Mutants of a nanobody against a Parabacteroides collagen-like protein

The target is a collagen-like protein from Parabacteroides, possibly one domain of it: MKRFLLLLFLTLTVFTACEGPSGPPGRDGQDGQDGNSMYWFVKTYTIHEKDWELYTDEDGLNPYYMCEVPIKELSDDIYYDGNVFAYLIMNFDQQNEVQTPLPYTHPAENVQGQEWSEIVHFDYMPGSIAFYVTYSDFATNVWPGDLHFRVVMNY

The starting nanobody, numbered sequentially rather than by an antibody scheme: EVQLVESGGGVVQPGGSLRLSCAASGFTFSSYTMYWYRQAAGIERELIAGINSKGKTNYVKSVKGRFTISRDNSENTMYLQMNSLRAEDTGLYYCAKYKKPADGGPVLLKDDNFYWGQGTLVTVSS

Every structure and binding outcome here is computed, with no laboratory measurement behind it.

1. We begin with G105N+L109K, both in the binder's CDR3. Gly105 only grazes target Asp57 and Glu58, whereas Leu109 forms a backbone hydrogen bond with target Leu54 and lies against Leu54, Tyr55 and Thr56. On this prediction, the pair would make binding much weaker. No reliable complex emerges. A likely reason is that lysine brings a charge to a patch that suits a nonpolar side chain, though either mutation could contribute.

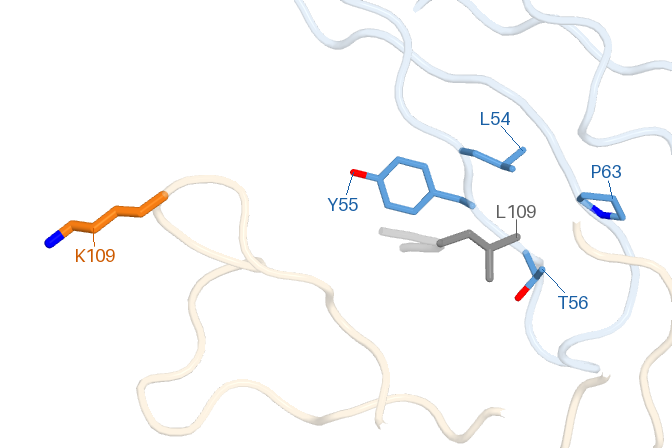
L109K laid onto the starting pose, with the old side chain gray, the new one orange, and target Leu54, Tyr55, Thr56 and Pro63 blue. The close-ups each come from a single predicted structure, whose polar contacts are dashed; a bond that most other predictions lack is treated as absent in the text.

2. The starting design remains our incumbent, the best so far, and receives V107P+L108R. Binder Val107 pairs its backbone with target Thr56, and Leu108 rests on Glu53 and Tyr55 of the same strand. The predicted outcome is a large loss of binding. The binder cannot be placed with confidence. Proline lacks an amide hydrogen and may disrupt the backbone pairing, while arginine may fit poorly where leucine sits.

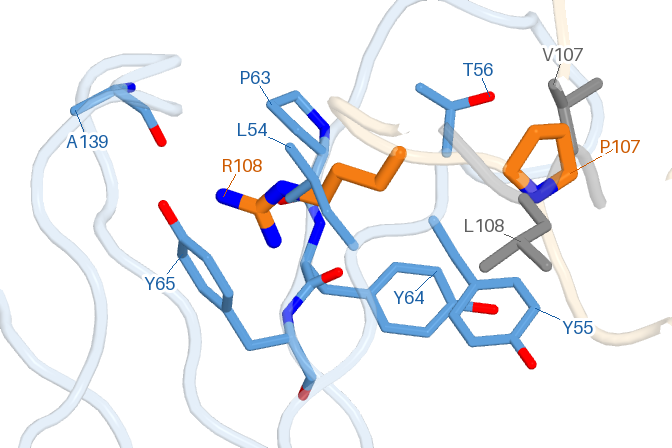
V107P+L108R laid onto the starting pose, near target Leu54, Tyr55, Thr56 and Tyr64.

3. Now take Y59L+G105N. Binder Tyr59, in CDR2, brushes target Asp137 and Phe138, and Gly105 skirts target Asp57 and Glu58. If these mutations were made, the prediction is that binding would probably improve. Leu59 remains peripheral and Asn105 makes no lasting contact, but binder Pro106 now meets target Tyr55. The benefit may be indirect, since the mutated residues' own contacts do not explain it. This mutant becomes the incumbent.

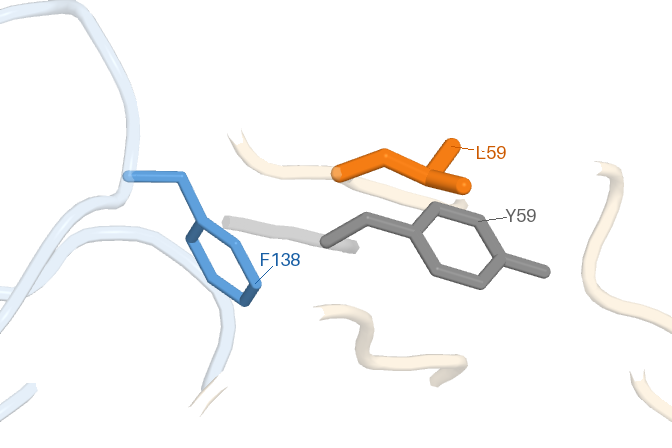
Y59L beside target Phe138.

4. G50L+V107T changes CDR2 and CDR3 together. Binder Gly50 is just within reach of target Leu61 and Phe138, while Val107 both hydrogen-bonds to target Thr56 and presses against it. With this pair, the modelled association seems to deteriorate. Leu50 contacts target Gly60, and Thr107 retains only the backbone bond. The binder shifts, losing its hydrogen bonds from Tyr35 to target Gly60 and Glu46 to target Asn141, plus Leu47's contact with target Phe138. Bulk at position 50 may push it out of place.

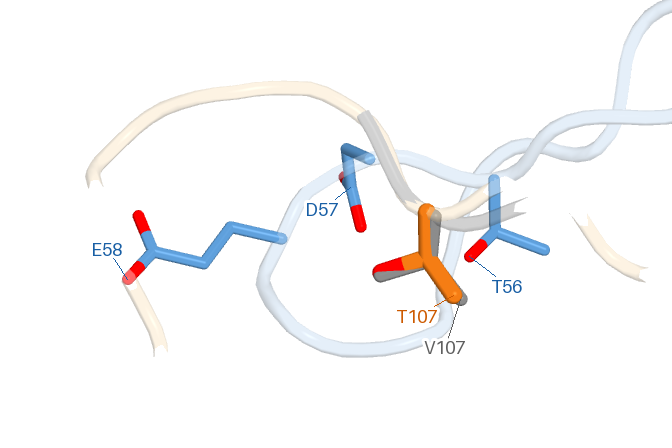
V107T beside target Thr56, Asp57 and Glu58.

5. G50S+V107P alters the same binder residues, the glycine near target Leu61 and Phe138 and the valine paired with target Thr56. On this prediction, binding would be far weaker. There is no dependable pose to inspect. Proline is again a plausible obstacle to strand pairing, although even a small serine may be unwelcome at position 50.

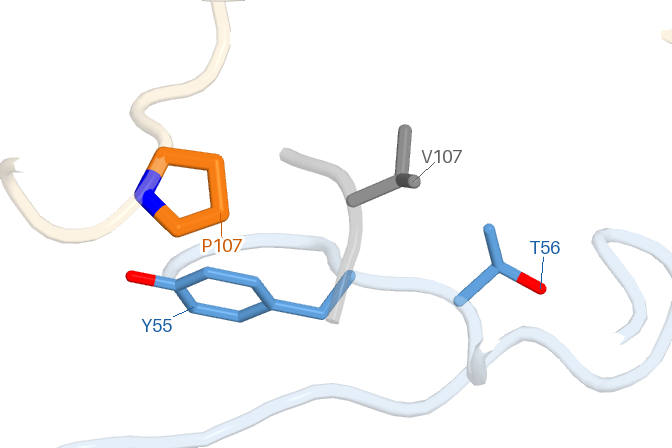
V107P laid onto the incumbent's pose, with target Tyr55 and Thr56.

6. Consider N58G+V107Y. Binder Asn58 hydrogen-bonds to the backbone of target Leu61 and leans on Leu61 and Phe138; Val107 sits against target Thr56. The computed outcome is a gain in binding. Gly58 gives up most of that contact, while Tyr107 preserves both the backbone bond and the packing. Elsewhere, binder Leu47 gains a backbone hydrogen bond to target Thr140, and binder Lys110 a salt bridge with target Glu53. Removing a side chain may let the whole binder settle better, though tyrosine could share the credit. Both mutations join the incumbent.

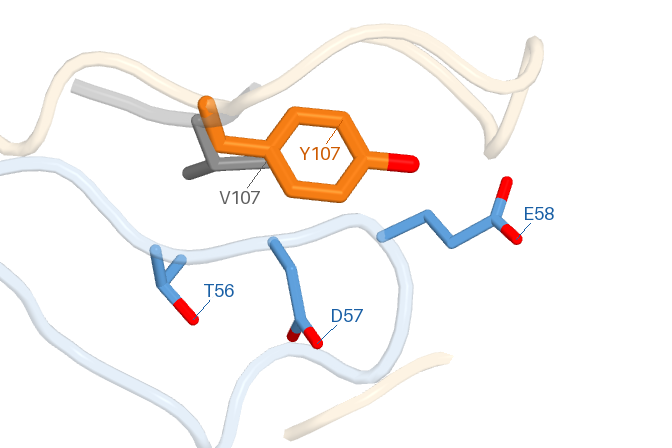
V107Y with target Thr56, Asp57 and Glu58.

7. G58N+Y107Q replaces the binder's glycine at the edge of target Leu61 and Phe138, and its tyrosine on target Thr56. Were it made, predicted binding would probably be badly compromised. Asn58 recovers its earlier contacts and Gln107 still engages Thr56, but the bonds just gained to target Thr140 and Glu53 disappear. This suggests that a local hydrogen bond can cost more elsewhere than it supplies, although glutamine may also be a poorer packing partner.

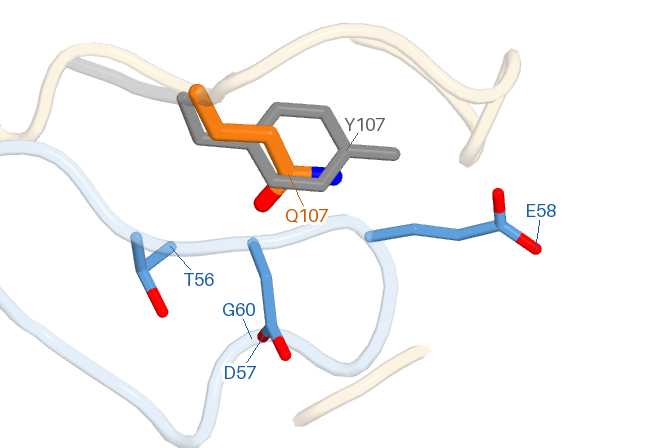
Y107Q near target Thr56, Asp57, Glu58 and Gly60.

8. In N52H+L108V, the binder residues replaced are Asn52, which rests on target Leu61, and Leu108, which spans target Glu53 and Tyr55. With these mutations, the computed association seems to weaken. His52 touches target Asp59 instead of Leu61, and Val108 reaches only Tyr55. Valine is probably too short to cover both strand residues, and the lost Leu61 contact may matter too.

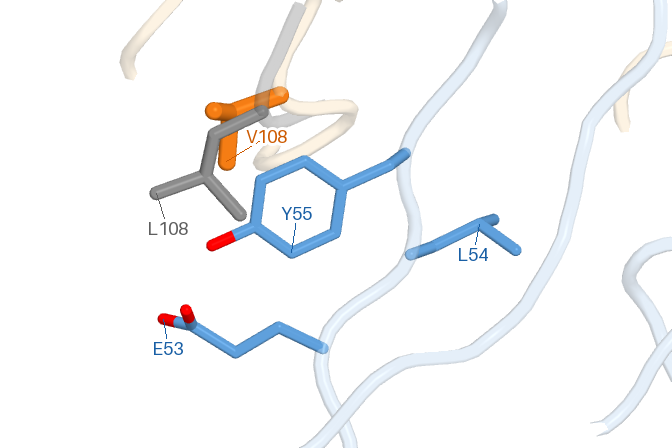
L108V against target Glu53, Leu54 and Tyr55.

9. Next comes G58P+L109I. Binder Gly58 has only glancing contact with target Leu61 and Phe138, while Leu109 bonds to target Leu54 and covers the strand through Thr56. On this prediction, the pair would weaken binding greatly. Ile109 keeps those contacts and Pro58 meets Leu61, yet the binder moves. Its Tyr35 switches from target Gly60 to Glu58 and its Asn52 bonds to target Asp59, while its Val60 and Lys110 release target Phe138 and Glu53. Proline may distort CDR2, though isoleucine's different branching could also contribute.

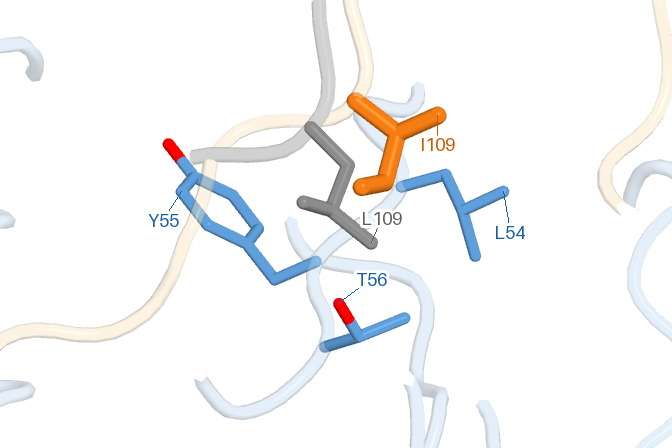
L109I at target Leu54, Tyr55 and Thr56, with the incumbent laid onto the mutant's pose.

10. G50Y+G104E gives side chains to two binder glycines, Gly50 near target Leu61 and Phe138, and Gly104 on the fringe of target Glu58. The predicted outcome is a severe loss of binding. No convincing arrangement results, so we can only infer a cause: tyrosine may crowd the target loop, and glutamate may be repelled by Glu58.

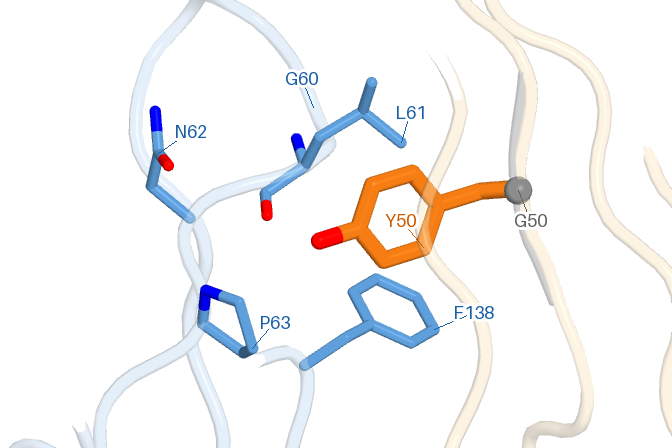
G50Y laid onto the incumbent's pose, among target Gly60, Leu61, Asn62, Pro63 and Phe138.

11. We turn to T57F+Y107R. Binder Thr57 scarcely reaches target Leu61, and Tyr107 holds target Thr56 through backbone pairing and packing. If this pair were introduced, binding would be expected to suffer greatly. The binder's placement is uncertain, and contacts offer no explanation. Arginine might look attractive near the target's acidic loop, but this combination shows no benefit from it.

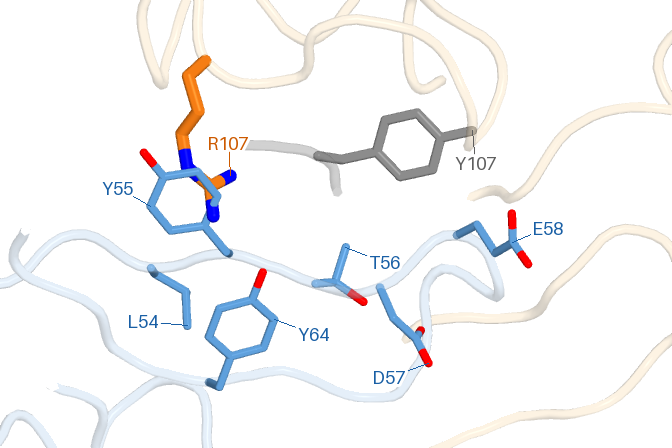
Y107R laid onto the incumbent's pose, near target Thr56, Asp57, Glu58 and Tyr64.

12. L59Y+L108R exchanges two binder leucines, one grazing target Phe138 and the other covering target Glu53 and Tyr55. With this pair, the modelled association seems to deteriorate sharply. The binder repositions, leaving Tyr59 near target Leu54 and Thr56. Arg108 now lies on target Trp116, with a backbone hydrogen bond to Glu118 and a salt bridge to Asp137. Binder Val60 and Lys110 lose their partners, so arginine's new contacts apparently do not compensate for the arrangement given up.

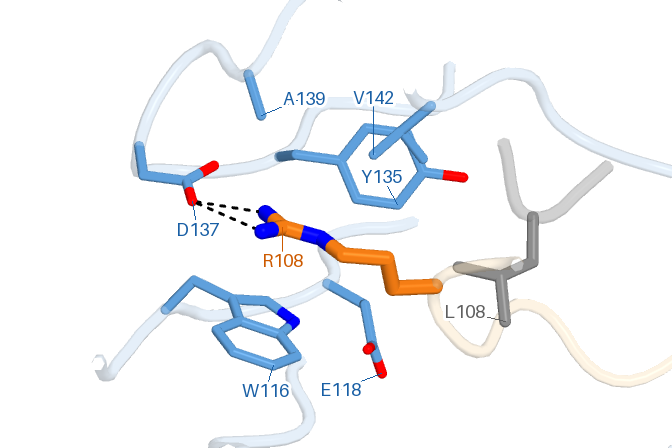
L108R near target Trp116, Glu118 and Asp137, with the incumbent laid onto the mutant's pose.

13. N52R+L59I stays within CDR2, where Asn52 contacts target Leu61 and Leu59 lightly brushes target Phe138. On this prediction, the mutations would make binding much weaker. The complex has no trustworthy geometry. Arginine may be too large for the space beside Leu61, consistent with histidine leaving that contact earlier, but we cannot separate its effect from isoleucine's.

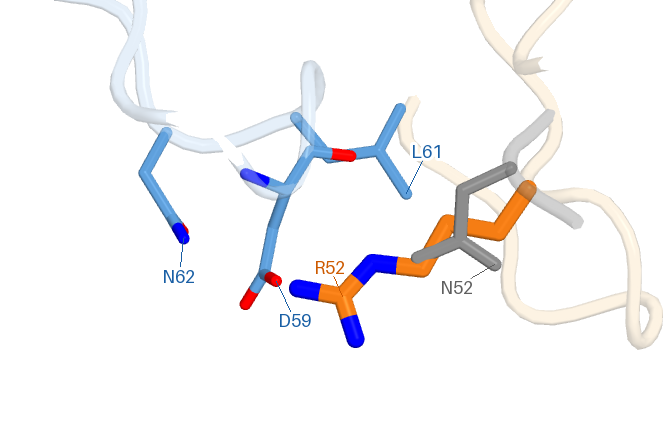
N52R laid onto the incumbent's pose, beside target Asp59, Leu61 and Asn62.

14. Y35F+Y107F removes two hydroxyl groups from the binder. Tyr35, in CDR1, touches target Gly60 and hydrogen-bonds to its backbone; Tyr107 pairs with and rests on target Thr56. The computed outcome is a loss of binding. Phe35 still touches Gly60 but cannot form that bond. Phe107 keeps its backbone pairing while its packing moves to Gly60. The missing hydrogen bond is a likely cause, perhaps alongside reduced contact with Thr56.

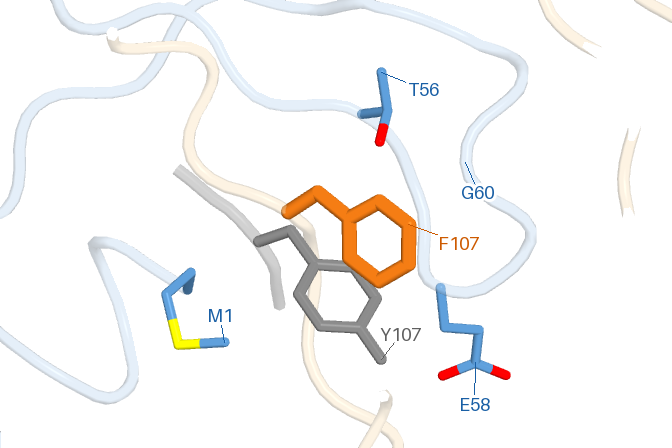
Y107F near target Thr56, Glu58 and Gly60, with the incumbent laid onto the mutant's pose.

15. Y107I+L108R changes neighbours in CDR3: Tyr107 on target Thr56, and Leu108 on target Glu53 and Tyr55. If it were made, predicted binding would probably be heavily compromised. The loop relocates, with Ile107 against target Leu88, Tyr104, Glu118 and Val120 and hydrogen-bonded to Tyr135. Arg108 again finds target Trp116 and Asp137, and the bonds to target Thr140 and Glu53 vanish. All three mutants carrying Arg108 fare badly, which suggests that it disfavors the original strand pairing.

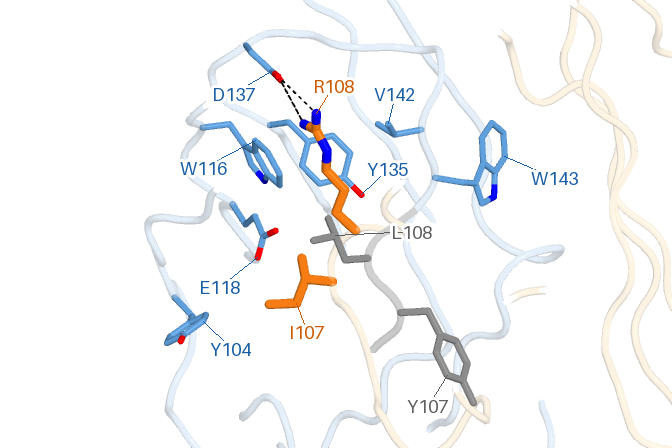
Y107I+L108R near target Tyr104, Trp116, Tyr135 and Asp137, with the incumbent laid onto the mutant's pose.

16. Now consider K56F+L109A. Binder Lys56 makes only faint contact with target Leu61, whereas Leu109 bonds to target Leu54 and lies across Leu54, Tyr55 and Thr56. With these mutations, the predicted association seems to worsen markedly. No well-defined pose remains. Alanine could still offer a backbone bond, so the probable cost is leucine's nonpolar surface, with Phe56's share unknown.

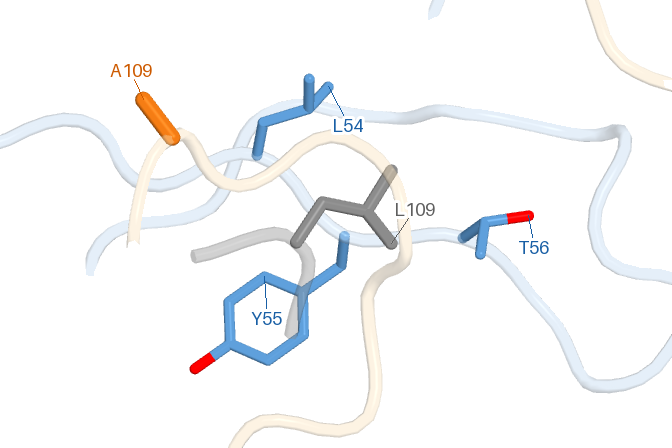
L109A laid onto the incumbent's pose, against target Leu54, Tyr55 and Thr56.

17. G50S+G58N replaces two CDR2 glycines, each only just touching target Leu61 and Phe138. On this prediction, binding would be far weaker. The binder shifts, Ser50 finds no stable partner, and Asn58 ends up skimming target Leu54. These glycines may be valuable for the room they leave, or for the backbone shapes they allow.

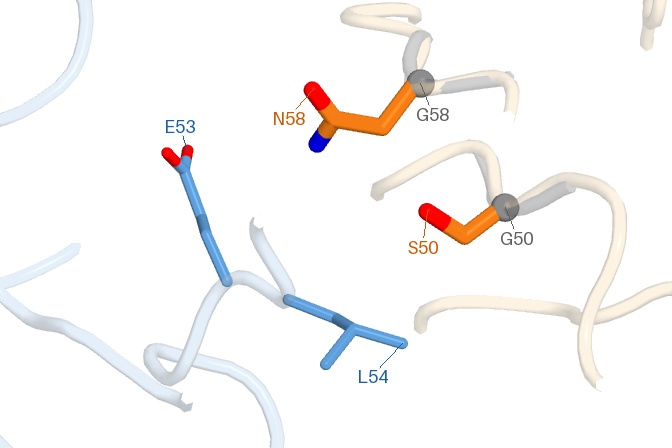
G50S+G58N with target Glu53 and Leu54, and the incumbent laid onto the mutant's pose.

18. In N105G+Y107I, binder Asn105 starts at the margin of target Glu58, and Tyr107 is paired with and packed against target Thr56. The predicted outcome is a gain in binding. Gly105 and Ile107 keep essentially those same contacts, which leaves the gain unexplained. Isoleucine's branched side chain may favor a strand conformation, and glycine may relax the loop. Unlike mutant 15, this one has Ile107 beside Leu108, and it becomes the incumbent.

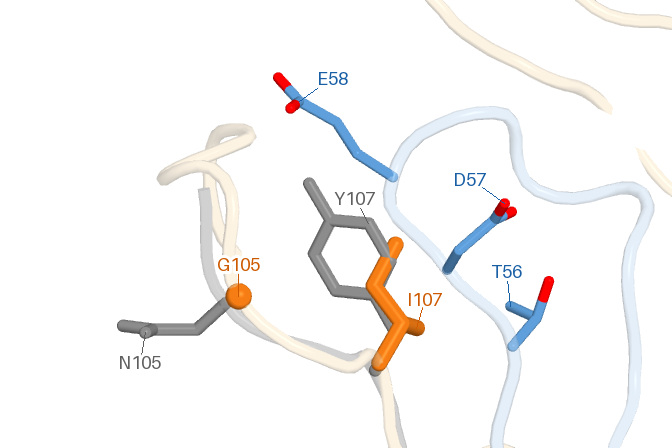
N105G+Y107I beside target Thr56, Asp57 and Glu58.

The best design overall is mutant 18, which carries N58G+Y59L+V107I relative to the start, with position 105 back at glycine. Its interface is confidently modelled, and it is predicted to bind far better than the starting nanobody.

Its sequence is: EVQLVESGGGVVQPGGSLRLSCAASGFTFSSYTMYWYRQAAGIERELIAGINSKGKTGLVKSVKGRFTISRDNSENTMYLQMNSLRAEDTGLYYCAKYKKPADGGPILLKDDNFYWGQGTLVTVSS

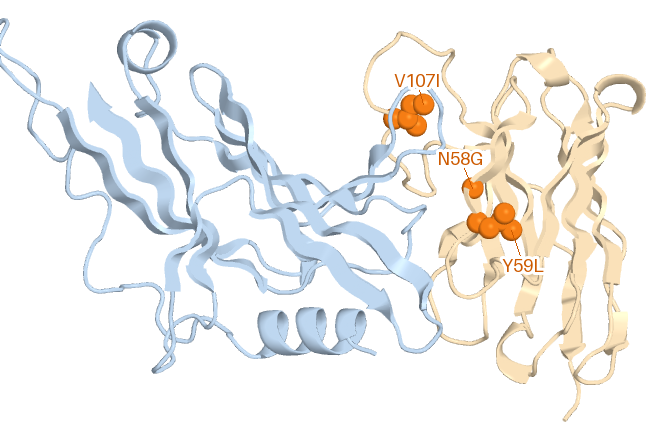
The whole final complex, with the target pale blue, the binder pale orange, and side chains that differ from the start as orange spheres.

So what does this target want? The predictions favor a CDR3 that runs along the target strand from Glu53 to Thr56, with backbone hydrogen bonds from binder positions 107 and 109. The favored side chains are nonpolar Ile107, Leu108 and Leu109, followed by a positive Lys110 to meet target Glu53. Tyrosine is also accommodated at 107.

Against the target loop from Glu58 to Leu61, the best design uses Thr33 and Tyr35 for hydrogen bonds to the backbone, and compact Asn52 and Ala102 for packing. The predictions favor glycine at binder positions 50 and 58, and leucine at 59. The framework contributes as well: nonpolar Leu47 and Val60 cover target Phe138, Leu47 and Glu46 hydrogen-bond to target Thr140 and Asn141 respectively, and Lys61 pairs with target Asp137 while resting on Gln114 and Trp116.

In the binder, the predictions argue against proline at 58 or 107, arginine at 108, shortened or charged replacements for the two CDR3 leucines, added bulk at 50 or 52, and loss of the Tyr35 hydroxyl. Because every mutant changes two residues, these preferences remain inferences, best supported where they recur with different partners.